Designing a minibinder against a Flavobacterium response regulator

The target is a response regulator from Flavobacterium, or possibly one domain of it.

Target sequence: MKHLLIIDDDAVSVLILKKMLLNAGFLDNPMVFKNGNEAIIYLYNNHKSIEKYSIFLDINMPIMNGWEFLEEIESKINIENFSIYLLTSSTSEQDIVKSKNYKSIKKFISKPVAKEILHEIKEEFCKL

Starting binder: NNIEEIIKEIENADEEELIFYISILLEMLKEYKKSGEVDKEEVEELIDLVIEVLEKFFEKNGMELTPEEARELRKEFSVPGYVSQQ

This is the structural model for those sequences.
Amino acid sequence: MKHLLIIDDDAVSVLILKKMLLNAGFLDNPMVFKNGNEAIIYLYNNHKSIEKYSIFLDINMPIMNGWEFLEEIESKINIENFSIYLLTSSTSEQDIVKSKNYKSIKKFISKPVAKEILHEIKEEFCKL
Amino acid sequence: NNIEEIIKEIENADEEELIFYISILLEMLKEYKKSGEVDKEEVEELIDLVIEVLEKFFEKNGMELTPEEARELRKEFSVPGYVSQQ
Repeated sequence: MKHLLIIDDDAVSVLILKKMLLNAGFLDNPMVFKNGNEAIIYLYNNHKSIEKYSIFLDINMPIMNGWEFLEEIESKINIENFSIYLLTSSTSEQDIVKSKNYKSIKKFISKPVAKEILHEIKEEFCKL
Repeated sequence: NNIEEIIKEIENADEEELIFYISILLEMLKEYKKSGEVDKEEVEELIDLVIEVLEKFFEKNGMELTPEEARELRKEFSVPGYVSQQ
């Protein structure tokens, strides 16, 4: 079983990503969480280690930002079955270096997510 | 002001510029809501412009912003005060 999640508080960013995913051929309807805390609660209660999770995670969110989400979820469950695509409005060298501390982060991506990147992610998703 | 500049440049904007304009407009909406001095006409102009810029962004990607999607976005932006409900 494969799961597709979007964790992003920005309604415009979510709409853009959902439509671009559909246009790239993703048939799964992604689950959307408006903040990291809501996503943590869901994953802690429903996560299955035998299943695969592909997660588009925005860094800049209220309540629990993307970095805090990563630290919290890694402390609570085994996320070897996660593929995290980290999203940002701007790319800094500090954030790039920081992202390398998290084994589950597969790509660090500037918004908007380019069609070519989504096709790469689709190929990875199909192999899961 | 930034609104007049965005209106003038939107027709020739590339994909990255359109996203940048959306981010500016959304930040202006947040500032208006924080200030407590909200001119409803100015807020509606900002919302209209966000929708227009988003429509052009989708057109460049071979997609369409549907009327239902636009209506849902307008509801999201028009909720007074507290937006964390979404």

All structures and binding effects described here are computed predictions, not measurements.

1. Leu26His/Met63Val/Glu69Gln/Glu76Thr alters the starting binder, where Leu26 meets the target's Val12 and Met63 meets its Lys19, Met20 and Asn23. Glu69 and Glu76 form salt bridges with target Lys19 and Lys34 and touch Leu15 and Ala11, respectively. With these substitutions, predicted binding appears greatly diminished. No reliable pose emerges, so the cause is unclear, and the starting binder remains the running best.

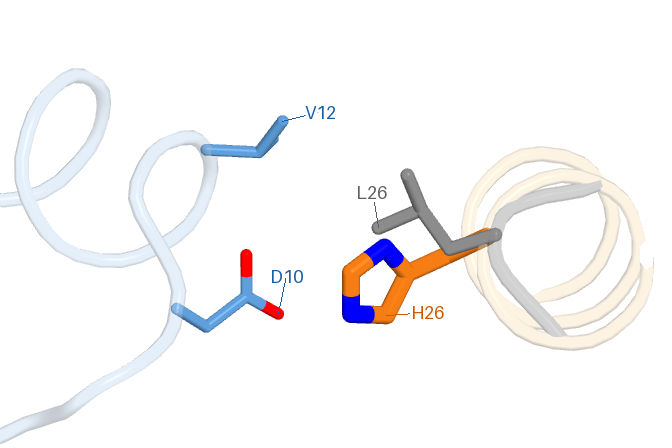
Leu26His overlaid on the earlier pose near target Asp10 and Val12, with the old side chain gray, the new one orange and target residues blue. Dashes in these pictures mark polar contacts in a single prediction; only those that persist from model to model count as bonds in the text.

2. Leu73Asn replaces a helix 4 leucine lying against the target's Ala11 and Leu15. Predicted binding is much worse than that of the running best. The asparagine reaches only Leu15, and a polar amide probably makes a poor cover for this nonpolar patch.

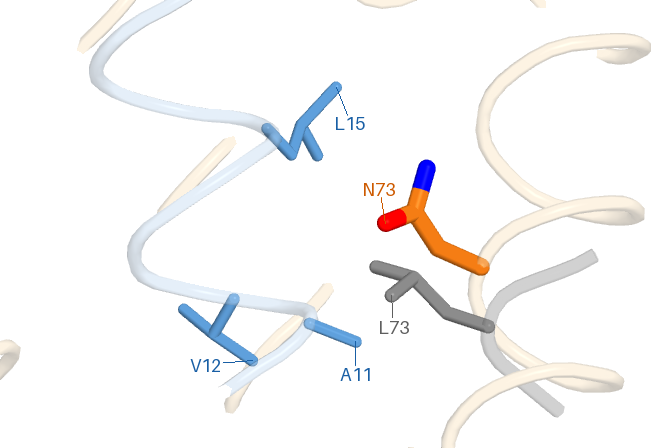
Leu73Asn beside target Ala11, Val12 and Leu15.

3. Ile19Lys/Leu54Phe/Phe57Tyr/Asn61Asp changes binder residues that touch, in order, the target's Pro112, Val12 and Ile16, Ile16 and Pro112, and Lys115. The set appears to impair computed binding severely. Phe54 keeps Ile16, but the new lysine and tyrosine find no lasting partner and Asp61 only grazes Lys115. Lost nonpolar packing is a plausible cause, though no substitution is isolated.

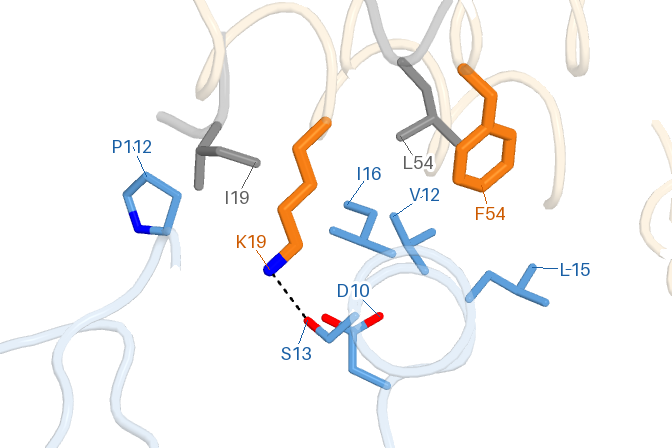
Leu54Phe and Ile19Lys with target residues including Val12, Ile16 and Pro112.

4. Phe57Leu/Glu64Arg/Glu69Met/Glu76Trp replaces the ring against target Ile16 and Pro112, a loop residue whose backbone hydrogen-bonds to target Lys19, and the glutamates paired with target Lys19 and Lys34. This combination sharply weakens predicted affinity. The complex cannot be placed with confidence, but stripping negative charge from beside these lysines may contribute.

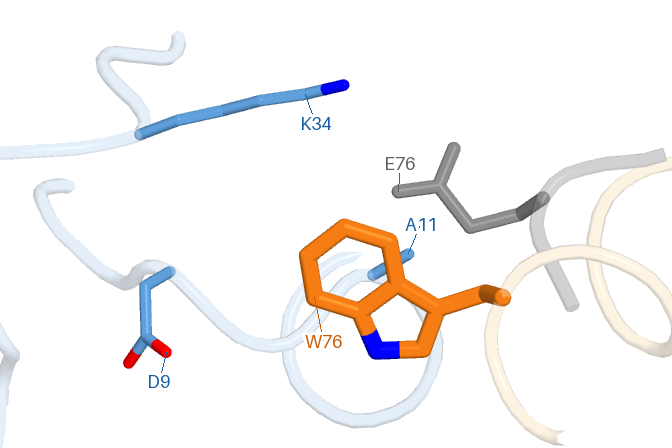
Glu76Trp near target Asp9, Ala11 and Lys34.

5. Leu26Asn changes only the helix 2 leucine resting on the target's Val12. The predicted effect is favorable, and this design becomes the running best. Asn26 still touches Val12 and adds a hydrogen bond to target Asp10. The binder's Lys30 also gains a salt bridge with Asp10, and its Asn61 a hydrogen bond to target Lys115. A small amide probably suits this border between nonpolar and acidic surface.

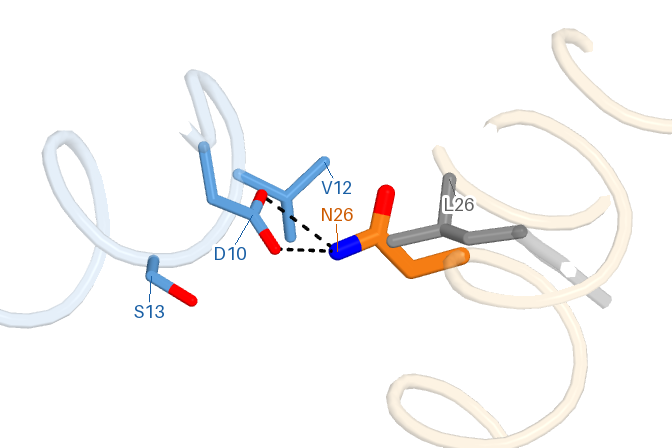
Leu26Asn beside target Asp10, Val12 and Ser13.

6. Asn26Lys/Phe58Trp/Asn61Asp/Leu73Met replaces the asparagines bonded to target Asp10 and Lys115, the ring against target Leu15, Ile16 and Lys19, and the leucine now on target Ala11 and Val12. In their presence, modelled binding appears much diminished. Without a dependable pose, there are no contacts to explain the drop.

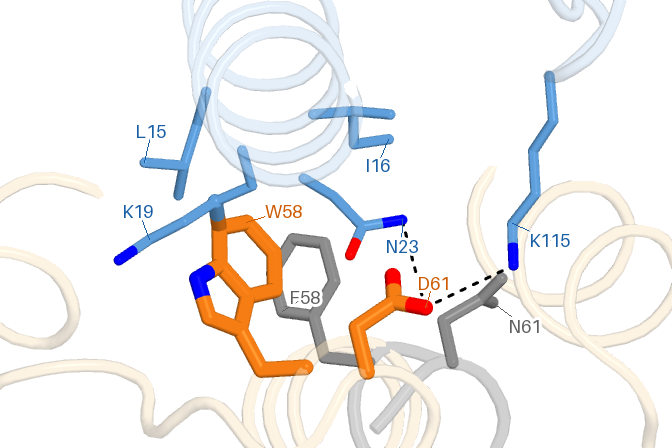
Phe58Trp and Asn61Asp near target Leu15, Ile16, Lys19, Asn23 and Lys115.

7. Ile19Thr/Leu54Glu/Asn61Phe/Leu73Phe changes the binder's contacts with target Pro112, Ile16, Lys115, and Ala11 and Val12, respectively. Predicted binding falls far below that of the running best. The binder shifts: Thr19, Phe61 and Phe73 find altered contacts, Glu54 has no stable partner, and Phe58 loses its packing. New salt bridges to target Lys19 and Lys115 apparently cannot compensate for a disturbed nonpolar center.

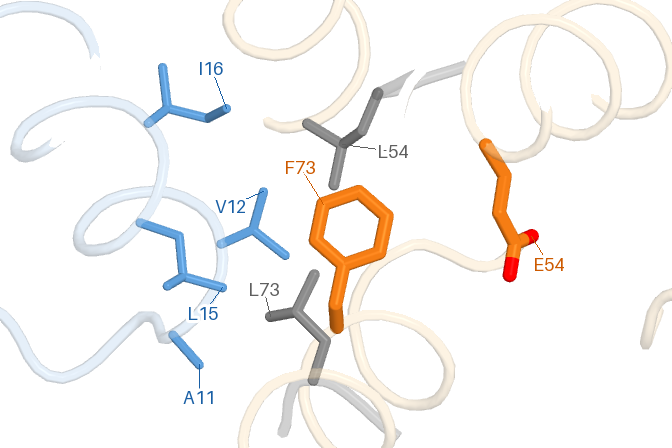
Leu73Phe and Leu54Glu beside target Ala11, Val12, Leu15 and Ile16.

8. Asp14Thr alters a binder loop residue with no persistent target contact. It appears to have essentially no effect on predicted binding. The threonine makes no lasting contact either, which probably explains the indifference, and it is not kept.

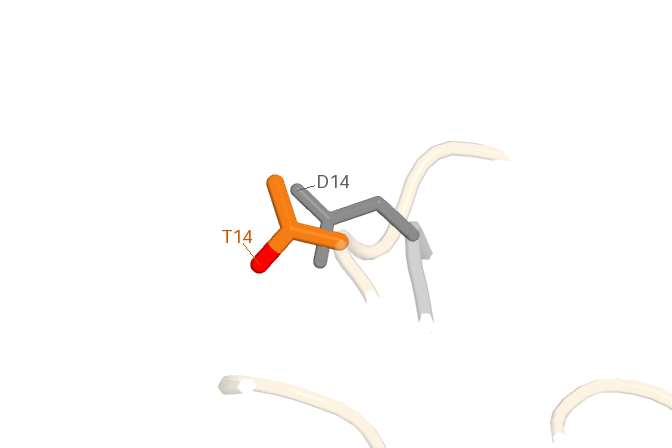
Asp14Thr, with no target residue close enough to draw.

9. Asn26Lys/Lys30His/Phe58Asp/Glu69Met replaces the binder's partners for target Asp10, its ring against target Leu15, Ile16 and Lys19, and its glutamate paired with Lys19. Together they greatly weaken predicted affinity. No trustworthy pose results. An aspartate facing nonpolar side chains could be costly, but so could the other changes.

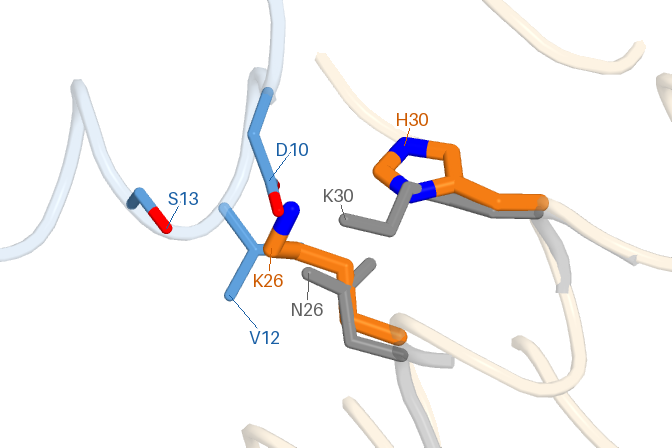
Asn26Lys and Lys30His overlaid on the earlier pose near target Asp10, Val12 and Ser13.

10. Glu69Lys reverses the charge of the helix 4 residue that lies against target Leu15 and forms a salt bridge with target Lys19. The prediction is strongly unfavorable. Lys69 merely brushes Leu15, the salt bridge is gone, and the binder's Phe58 loses Ile16 and Lys19. Replacing attraction with repulsion probably unsettles the neighboring packing too.

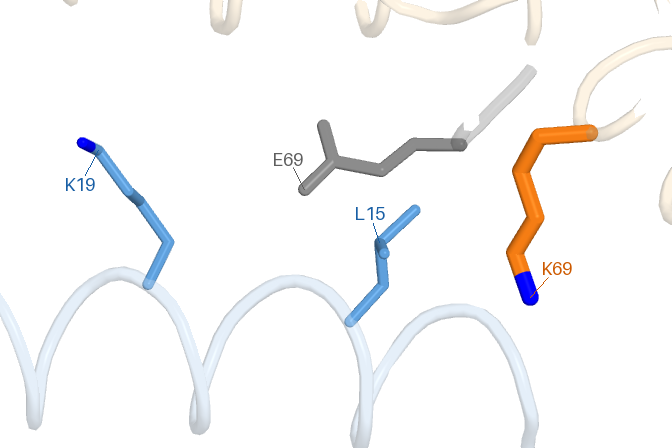
Glu69Lys beside target Leu15 and Lys19.

11. Leu54Ala shortens the helix 3 side chain that meets the target's Ile16. With this substitution, computed binding appears greatly diminished. Alanine makes no sustained contact, and no other contact changes stand out. The leucine's reach likely fills space against Ile16 and may also support the binder's own core.

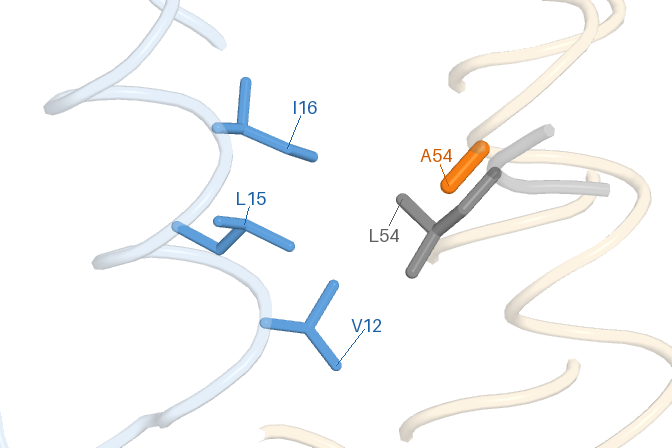
Leu54Ala near target Val12, Leu15 and Ile16.

12. Ile19Leu/Glu44Arg/Met63Ile/Glu76Tyr involves binder Ile19 on target Pro112, Glu44 with no regular partner, Met63 on target Lys19 and Asn23, and Glu76 on target Ala11 and Lys34. Predicted binding is better than that of the running best, and the whole set is carried forward. Leu19, Ile63 and Tyr76 preserve the packing, Arg44 stays unengaged, and the Lys34 salt bridge disappears. Binder Asn61 gains target Met20, while Leu73 loses Ala11 and Glu27 comes near the like-charged Asp10. A better nonpolar fit may outweigh these costs, but no single substitution can be credited.

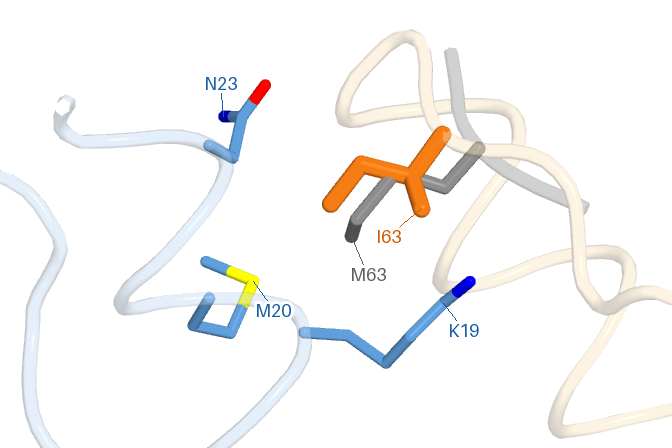
Met63Ile beside target Lys19, Met20 and Asn23.

13. Phe57Trp enlarges the helix 3 ring, which now lies against the target's Met20. It appears to impair predicted binding. Trp57 touches both Ile16 and Met20, but the binder's Asn61 loses Met20. The larger ring may crowd its neighbor, so an added contact need not mean a better fit.

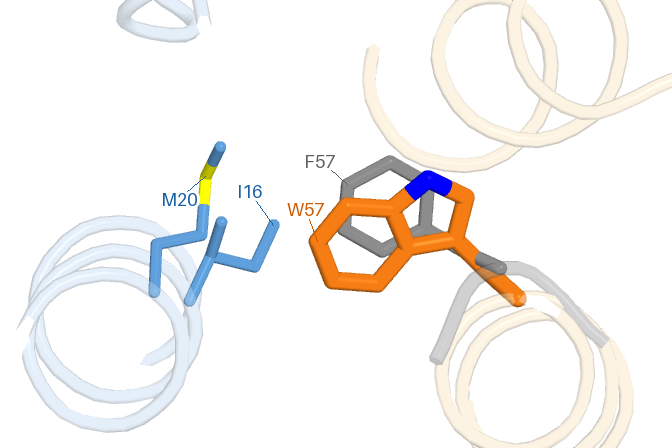
Phe57Trp beside target Ile16 and Met20.

14. Phe58Arg puts a charged side chain in place of the ring against target Ile16 and Lys19. This substitution weakens predicted affinity drastically. Arg58 only skims target Leu15, the pose moves, and binder Leu54, Phe57 and Asn61 lose their packing on Ile16 or Met20. Phe58 probably anchors helix 3 through a close nonpolar fit that arginine cannot supply.

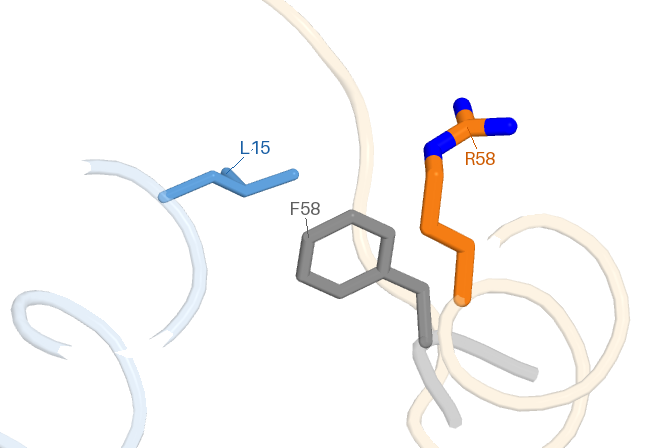
Phe58Arg near target Leu15, with the old binder overlaid on the new pose.

15. Glu45Gln neutralizes a helix 3 residue that has no lasting contact with the target. The predicted effect is negligible. Gln45 is equally uninvolved, so this charge probably matters little to the interface, and the running best is unchanged.

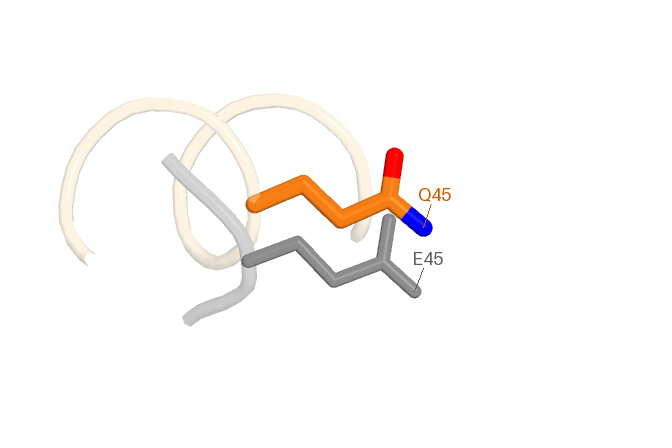
Glu45Gln, with no target residue within drawing distance.

16. Glu15Gln/Glu27Gln/Leu73Ser/Phe77Met changes a glutamate paired with target Lys115, another near target Asp10, a leucine grazing target Val12 and Leu15, and a ring on Val12. In their presence, predicted binding appears much diminished. Neither glutamine holds a contact, Ser73 hardly reaches Leu15, and Met77 keeps Val12. The binder shifts and loses its packing on target Met20. Any benefit from removing the repulsion at Asp10 seems outweighed by the other changes.

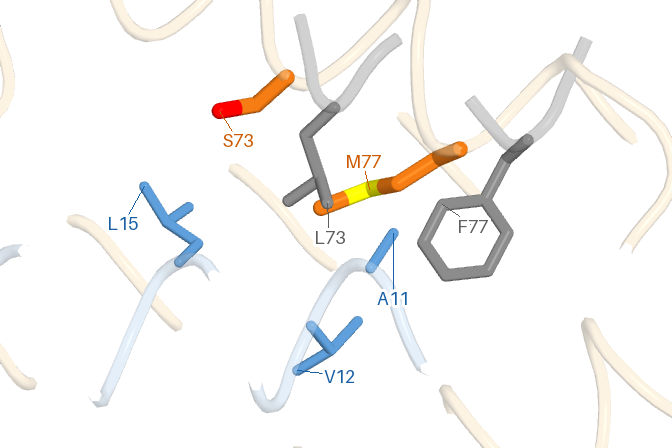
Phe77Met and Leu73Ser near target Ala11, Val12 and Leu15, with the old binder overlaid on the new pose.

17. Lys30Val replaces the helix 2 lysine that forms a salt bridge with the target's Asp10. Predicted binding is on par with that of the running best, which is retained. Val30 scarcely touches Asp10, but the binder's Glu27 also no longer sits close to that aspartate. The lost attraction and relieved repulsion may cancel.

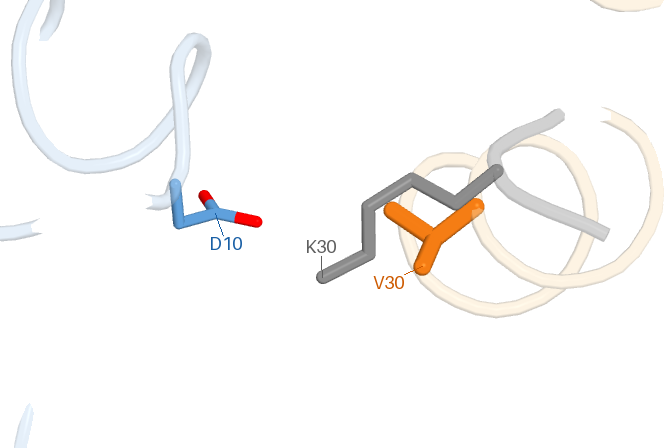
Lys30Val beside target Asp10.

The best design overall is design 12, which carries Ile19Leu/Leu26Asn/Glu44Arg/Met63Ile/Glu76Tyr. It is predicted to bind far better than the starting binder, with a confidently modelled interface.

Final binder: NNIEEIIKEIENADEEELLFYISILNEMLKEYKKSGEVDKEEVRELIDLVIEVLEKFFEKNGIELTPEEARELRKYFSVPGYVSQQ

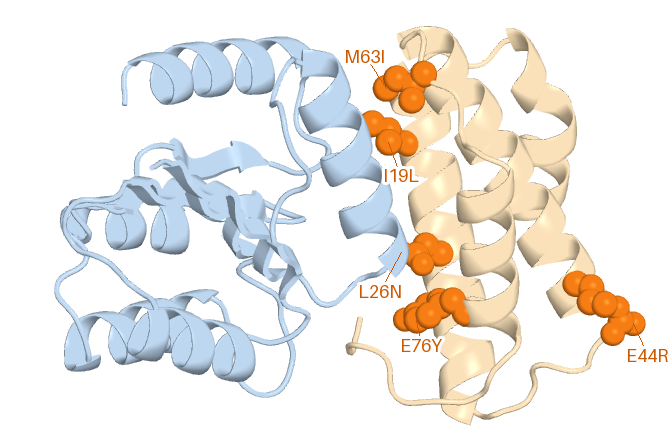
The final complex, with the target pale blue, the binder pale orange and side chains that differ from the start as orange spheres.

The predictions favor a binder that covers the target's nonpolar helical surface, from Ala11 to Met20, with closely fitting side chains. On the binder, Leu54 and Phe58 against target Ile16 have the clearest support, along with leucine at 73 and phenylalanine rather than tryptophan at 57. Binder Leu19, Ile63, Tyr76 and Phe77 extend the cover to target Pro112, Lys19, Ala11 and Val12, respectively, though none is tested alone.

Around this center, the predictions favor an acid at binder position 69 for target Lys19 and a small hydrogen-bonding amide at 26 for target Asp10. The final model also pairs binder Glu15 and Asn61 with target Lys115, Ser84 with target Asp9, and Tyr82 with target Pro62, with their individual value unresolved. Binder positions 14, 30 and 45 tolerate the single substitutions tried. The changes to avoid are shrinking Leu54, putting polar or charged groups at 58 or 73, enlarging Phe57, and facing the target's Lys19 with a positive charge.